# Designing a minibinder against a Lysinibacillus ATPase

The surface this binder covers is mostly beta strand, with hydrophobic and charged side chains close together and helices and loops at its edges. It belongs to a T2SS/T4P/T4SS family ATPase from Lysinibacillus, possibly a single domain.

Target sequence: MQNFESVVERKCEQLLLKAYHFGASDLLLVPESGRYRIYFRKYDKLLQAGELPNNLAERMISFYKFSAALDISERRKPQSGSFQKAMEQDQYAFRVSTLPSVFLKESLIIL

The starting binder has 79 residues, with helices followed by a tail rich in aspartate and phenylalanine.

Starting sequence: MSIAEEAEAIADELVEEFGNDIDAAEAELDKRLGGDAGDEFYNRVYLAVLIRLARKKRDEDEDEFFFFDDDDDFFDDDQ

Predicted starting complex, target first:
């Protein structure tokens, strides 16, 4: 069954691929008023890479948290975990860390 | 002081001292924490530093966007 979860999963994979092809060492989803902003770190620089509406971003964060075996419903304390994903022809380990923010939103970093 | 407050205080110090130089901030954080990569507190401080720099970067270079080149406009709307 194709549904909204399939769309969210593809968006999560697309975002990881974009960070990968950019050469980013870190991908950040950071909540701001009315939206999330996407940042990539490359070497010693942090670059704004886009933005997402809150509802999509929250679902994407939940998917990354699920992938990393984190507690999806726990949004009040930091969590970290990891998942593996095939990127093109290689398997990569991604570390997911969350940090609580205002209004029970979370910042997420993928290493 | 709580663990959260301590992490925020260290992040404030690193950003004040090193500005946008993430490599220097990491080196100082490694020095303070004994180079223990994977420490949950280290990662908390590191993330707090990156979030501060992200907010500063937004104010300076806010027009560089990652494309939603298919139907993302439905999610980007304030509806």
């Amino acid at each position: 069954m194709q549904n909204f979860e399939s769309v969210v999963e593809r968006k999560c994979e697309q975002l990881l691929l974009k960070a990968y092809h950019f050469g980013a060492s870190d991908l950040l989803l950071v909540p701001e008023s009315g939206r999330y902003r996407i940042y990539f770190r490359k070497y010693d620089k942090l670059l704004q890479a886009g933005e997402l509406p809150n509802n999509l971003a929250e679902r994407m964060i939940s998917f990354y948290k699920f992938s990393a075996a984190l507690d999806i419903s726990e949004r009040r304390k930091p969590q970290s975990g990891s998942f593996q994903k095939a990127m093109e022809q290689d398997q990569y380990a991604f570390r997911v860390s969350t940090l609580p923010s205002v209004f029970l939103k979370e910042s997420l970093i993928i290493l | 002081m709580s663990i959260a407050e301590e992490a925020e205080a260290i992040a404030d110090e690193l950003v004040e001292e090193f500005g946008n130089d993430i490599d220097a901030a990491e080196a100082e954080l490694d020095k303070r924490l004994g180079g223990d990569a994977g420490d949950e507190f280290y990662n908390r401080v590191y993330l707090a530093v990156l979030i501060r720099l992200a907010r500063k970067k937004r104010d300076e270079d806010e027009d560089e966007f990652f494309f939603f080149d298919d139907d993302d406009d439905f999610f980007d709307d304030d509806q």

Every structure and binding outcome here is computed, not measured. Each round mutates the current lead, initially the starting design.

## G38Y and F66L

Do these loop mutations at least equal the current lead in predicted binding? Yes, they match it, but a tie is not carried forward. Binder Tyr38 packs on target Arg95, which glycine only grazed. Leu66 gives up phenylalanine's contacts with target Lys18, Phe40 and Ala49, so gain and loss may cancel.

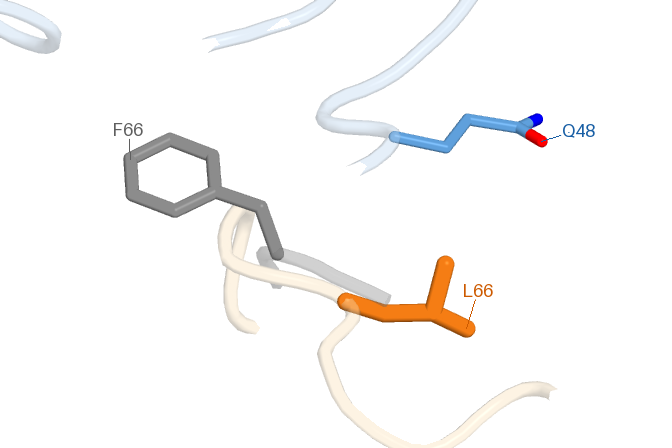
F66L near target Gln48, with the old side chain gray, the new one orange and target residues blue. Throughout, dashed lines are the polar contacts of just the one model drawn; the text goes by what most predictions agree on, which may be fewer bonds.

## D76H

Does D76H cost any predicted binding? No, binding holds. Neither aspartate nor histidine finds a steady target partner from this tail position.

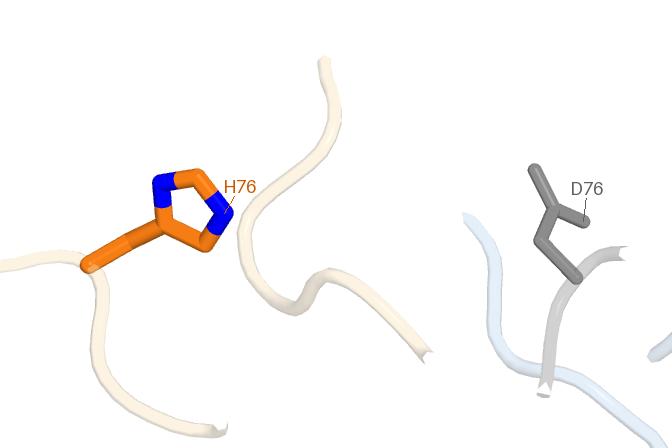
D76H, with no target residue close enough to draw.

## D76R

Does reversing the charge with D76R loosen the modelled hold? No, it is essentially unaffected. Arginine also makes no lasting contact, which probably explains why charge matters so little here.

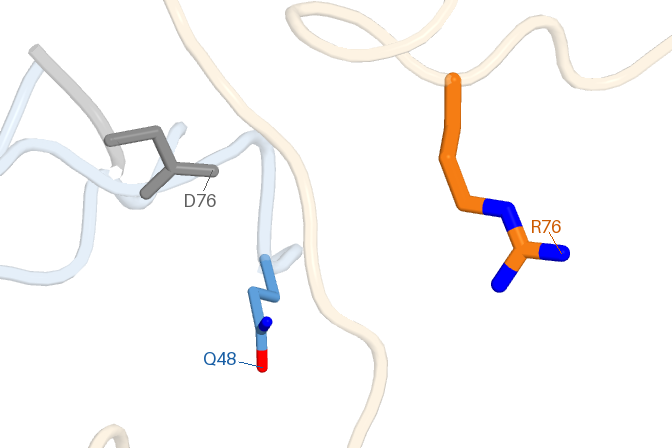
D76R with target Gln48.

## F75K

Can F75K keep pace with the current lead? Yes, the predictions are about level. Neither the ring nor the lysine engages the target consistently in these models.

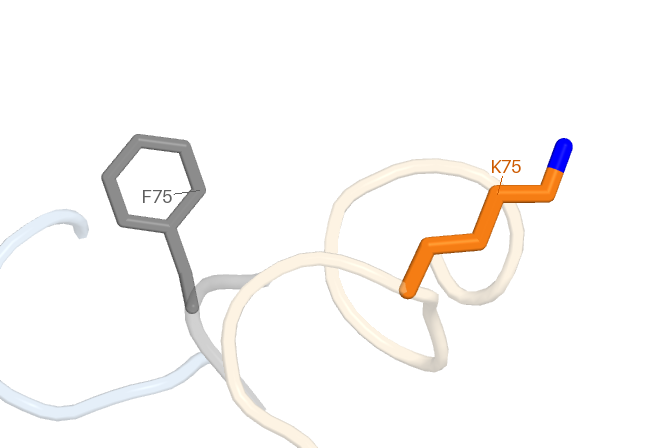
F75K, with no target residue in range.

## I22S and L53D

Do I22S and L53D carry a cost? Yes, predicted binding falls, and the model cannot place the binder reliably. In the binder's second helix, Ile22 packed on target Arg41, Asp44 and Lys45; in its third, Leu53 brushed target Leu46. Replacing hydrophobic side chains with polar ones could weaken packing or the helices themselves, but we cannot say which mutation is responsible.

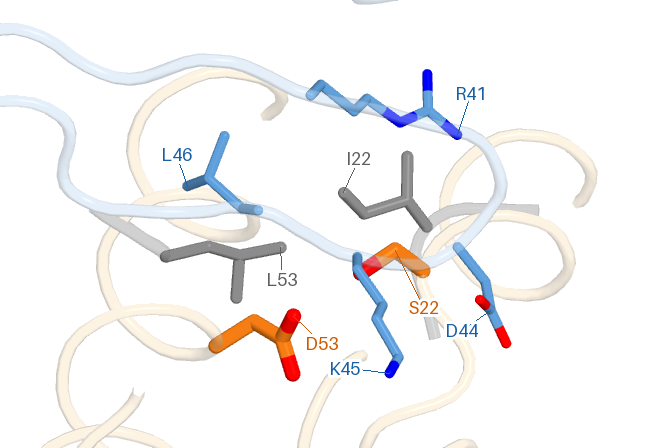
I22S and L53D with target Arg41, Asp44, Lys45 and Leu46.

## R44F

Does R44F weaken the predicted grip? No, the grip becomes far firmer. Binder Arg44, in the third helix, lay against target Pro78 and Leu99. Phenylalanine keeps both and adds Gln79, Ser80 and Ser97. A flat, uncharged ring probably suits the proline and leucine better than a flexible, charged chain that is costly to bury.

The pose shifts too, bringing binder Ala4 onto target Pro78 and Pro100. This variant becomes the current lead.

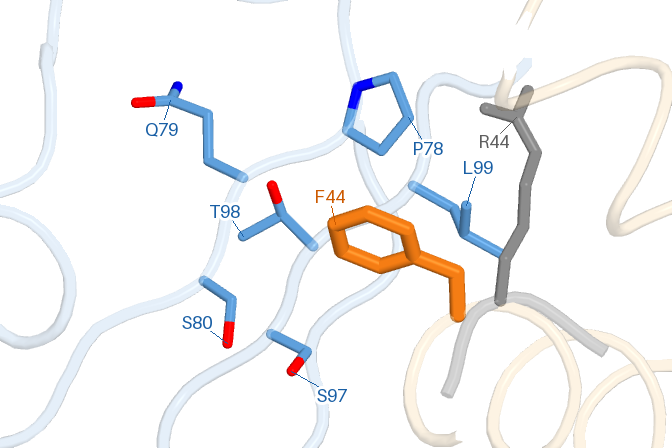
R44F with target Pro78, Gln79, Ser80, Ser97, Thr98 and Leu99.

## Y46F

Does Y46F measure up to the current lead? No, its predicted binding falls short. Binder Tyr46, in the same helix, hydrogen-bonds to target Asp26 and Arg41 while packing on Asp26, Ile109 and Leu111. Phenylalanine merely packs on Arg41, and binder Asp23 loses its salt bridge to that arginine. The hydroxyl appears to secure the ring within a polar network, so tyrosine stays.

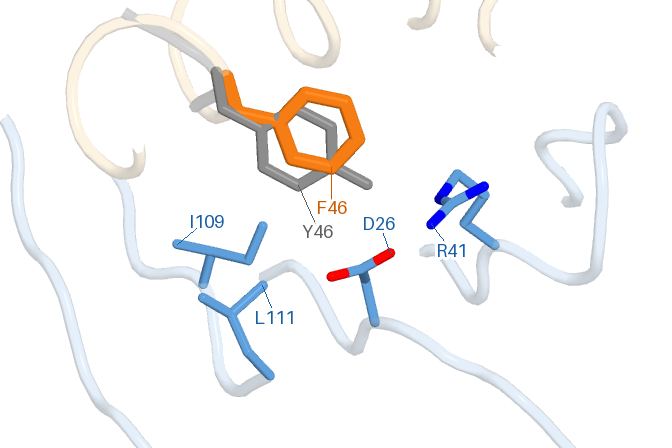
Y46F with target Asp26, Arg41, Ile109 and Leu111.

## L50M

Is any predicted binding sacrificed by L50M? No, it holds. One helical turn further on, binder Leu50 rests on target Leu28, whereas methionine reaches Arg41, Leu46 and Ile109. One set of packing contacts seems to substitute for another.

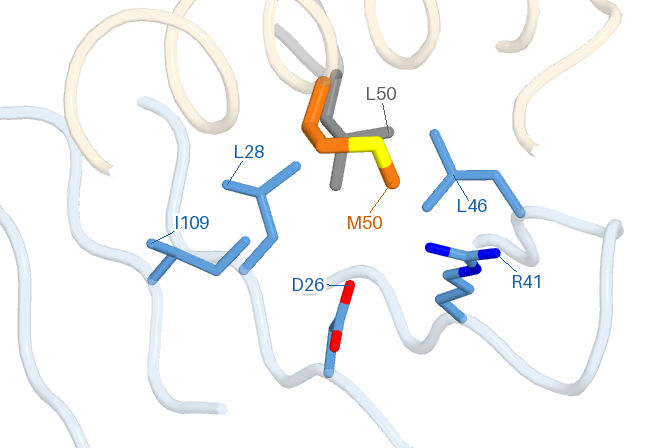
L50M with target Asp26, Leu28, Arg41, Leu46 and Ile109.

## D63E

Does D63E reduce the computed hold? No, it barely changes. This tail mutation keeps the negative charge, and neither side chain settles on the target.

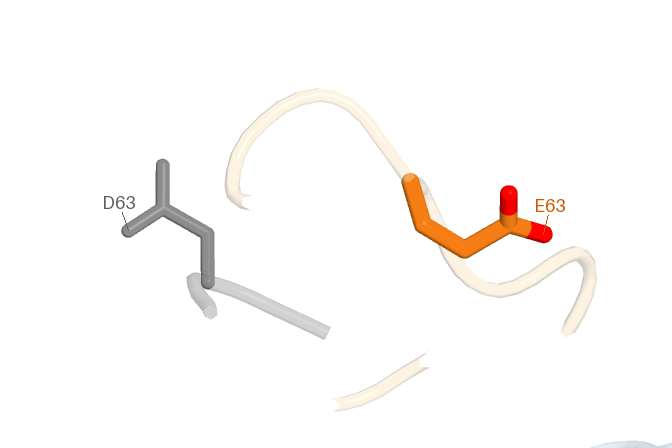
D63E, with no target residue near enough to show.

## F74H

Is F74H as good as the current lead? Yes, in prediction it is about equal. Binder Phe74 packs on Gln14, Leu15 and Lys18 of a target helix, and histidine lets go of them. Binder Phe66 meanwhile picks up target Phe22, so the tail may compensate by rearranging.

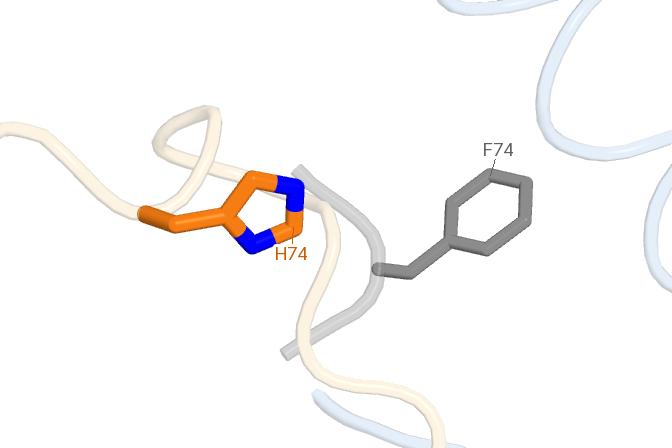
F74H, with no target residue within drawing distance.

## A37E and D63E

Do we pay for combining A37E with D63E? No, predicted binding is steady. Binder Ala37 had no regular partner, and Glu37 only skims target Arg95, without a salt bridge. Glu63 again stays free.

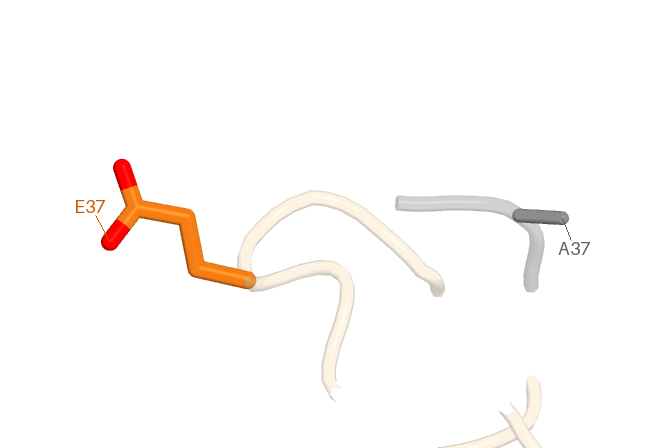
A37E, with no target residue close enough to appear.

## I51T and E64Q

Do I51T and E64Q slacken the modelled hold? No, it stays much the same. Binder Ile51 packs on target Val30 and Ser107, which the smaller threonine hardly reaches. In the tail, Gln64 grazes target Gln48, where glutamate had no steady contact. New packing of binder Leu47 on target Ser107, and Arg55 on target Val30, may offset the loss.

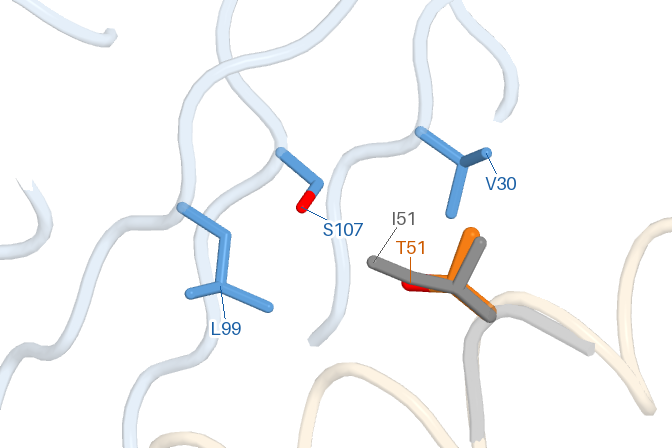
I51T with target Val30, Leu99 and Ser107.

## F75A

Does F75A reach the standard of the current lead? Yes, it is predicted to match. Binder Phe75 now lies on target Leu52; alanine loses that contact and the pose shifts. As with lysine earlier, the ring seems dispensable.

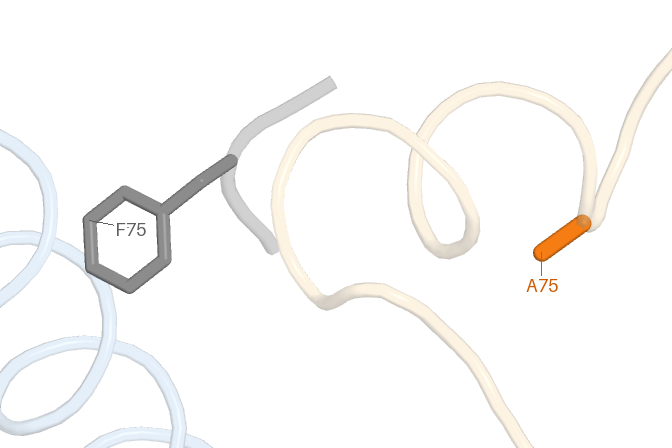
F75A, with no nearby target residue to draw.

## A54S

Does A54S give up any computed binding? No, it is preserved. Binder Ala54 packs on target Tyr39, and serine keeps this while adding a hydrogen bond involving the backbone. Alanine made such a bond in other models, so it may offer little that is new.

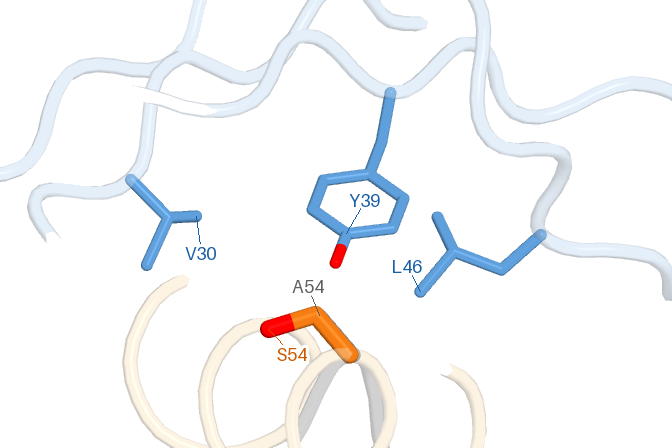
A54S with target Val30, Tyr39 and Leu46.

## F66V

Does F66V reduce the predicted hold? No, the hold becomes firmer. In the current lead, binder Phe66 only brushes target Arg37 and Gln48. Valine packs on target Phe22, Phe40, Leu47 and Ala49, and both it and binder Glu64 form backbone-to-backbone hydrogen bonds with target Gln48.

Beta-branched valine favors an extended backbone, which may help the tail pair with the target's strand. Leucine lacks that branching and brought no gain, though it was tried with G38Y on an earlier design. F66V is carried forward.

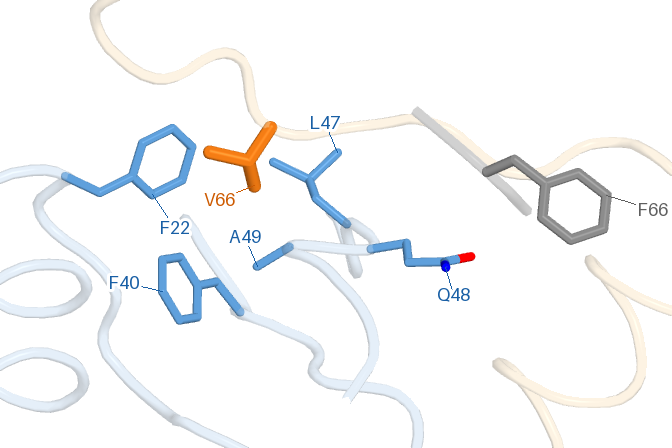
F66V with target Phe22, Phe40, Leu47, Gln48 and Ala49.

## D59R

Can D59R match the current lead? Yes, the prediction is roughly unchanged. At this end of the binder's third helix, neither charge finds a lasting target partner.

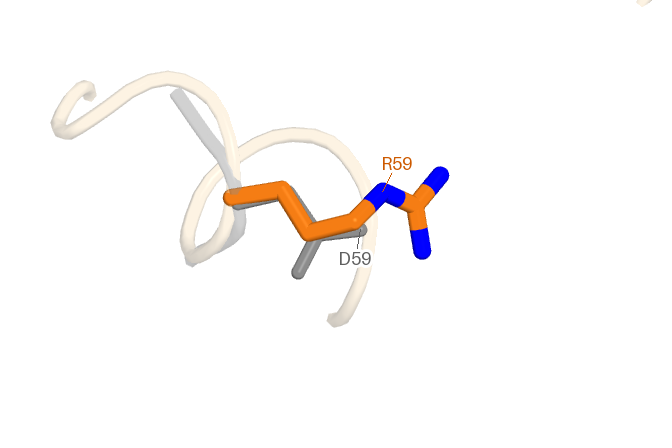
D59R, with no target residue close enough to display.

## L53I and D63E

Do L53I and D63E cost us anything? No, predicted binding improves, and both enter the current lead. Binder Ile53 grazes target Leu46 just as leucine did. Glu63 lightly touches target Arg37 and Tyr39 as well as Gln48, which aspartate already brushed.

Such faint contacts do not explain the gain. D63E was neutral before Val66 arrived and L53I is untested alone, so neither can take the credit.

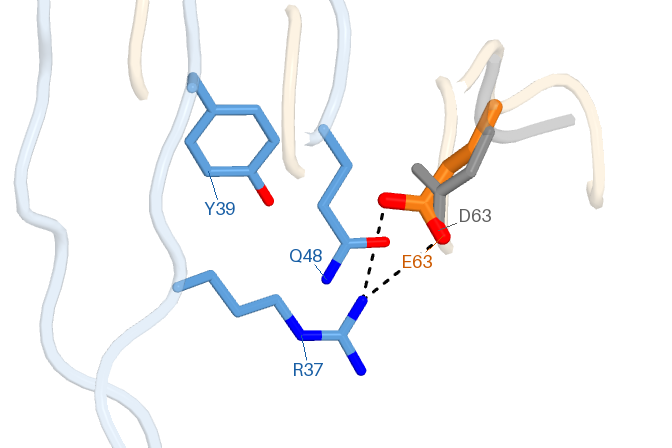
D63E with target Arg37, Tyr39 and Gln48.

## D39Y

Does D39Y diminish the expected hold? No, it is about the same. Binder Asp39, in the third helix, forms a salt bridge with target Arg95, and tyrosine packs on that arginine instead. The exchange appears even, so aspartate stays.

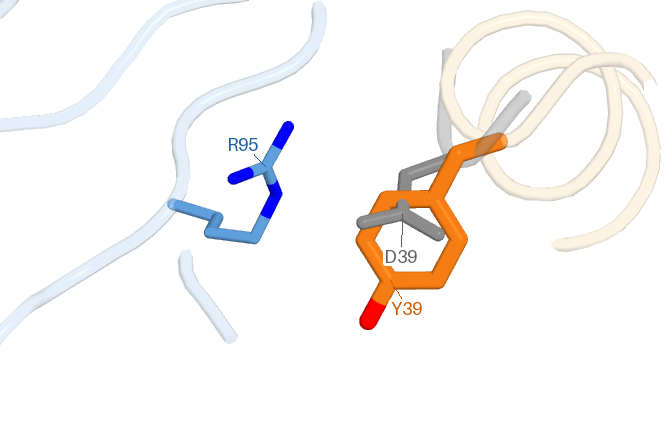
D39Y with target Arg95.

## What this target wants from a binder

The best design carries R44F, L53I, D63E and F66V. It is predicted to bind far better than the starting design, with a confidently modelled interface.

Final sequence: MSIAEEAEAIADELVEEFGNDIDAAEAELDKRLGGDAGDEFYNFVYLAVLIRIARKKRDEDEEEFVFFDDDDDFFDDDQ

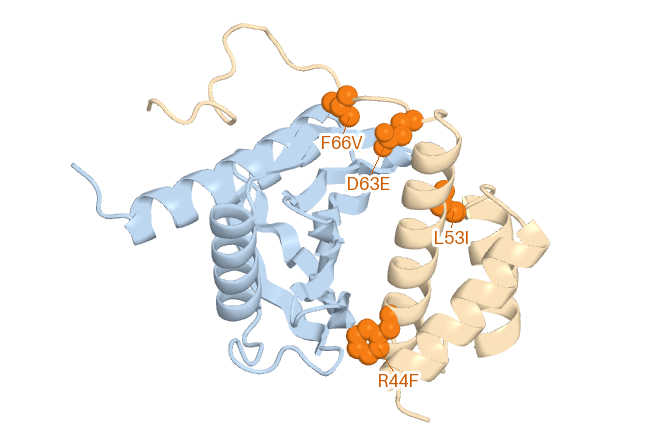
The final complex, with the target pale blue, the binder pale orange and side chains that differ from the start as orange spheres.

The predictions favor a binder helix with a largely hydrophobic face against the target's strands. An aromatic ring at binder position 44, beside target Pro78 and Leu99, gives the largest gain. Position 46 wants tyrosine, whose hydroxyl can reach target Asp26 and Arg41. Binder Leu47, Leu50 and Ile51 cover target Leu28, Val30 and Ile109, with some tolerance at 50 and 51. Around them, binder Asp23 and Glu26 pair with target Arg41, and binder Arg58 with target Glu32.

In the tail, the models favor valine at 66, packed against target Phe22 and Phe40, with backbone pairing to target Gln48. They also prefer Ile53 and Glu63 as a pair. Binder Phe74 and Phe75 touch the target, but each was replaceable when tested.

The predictions argue against removing the Tyr46 hydroxyl, or putting serine at 22 together with aspartate at 53. Changing charge at positions without a steady target partner, such as 59 and 76, brings no predicted benefit.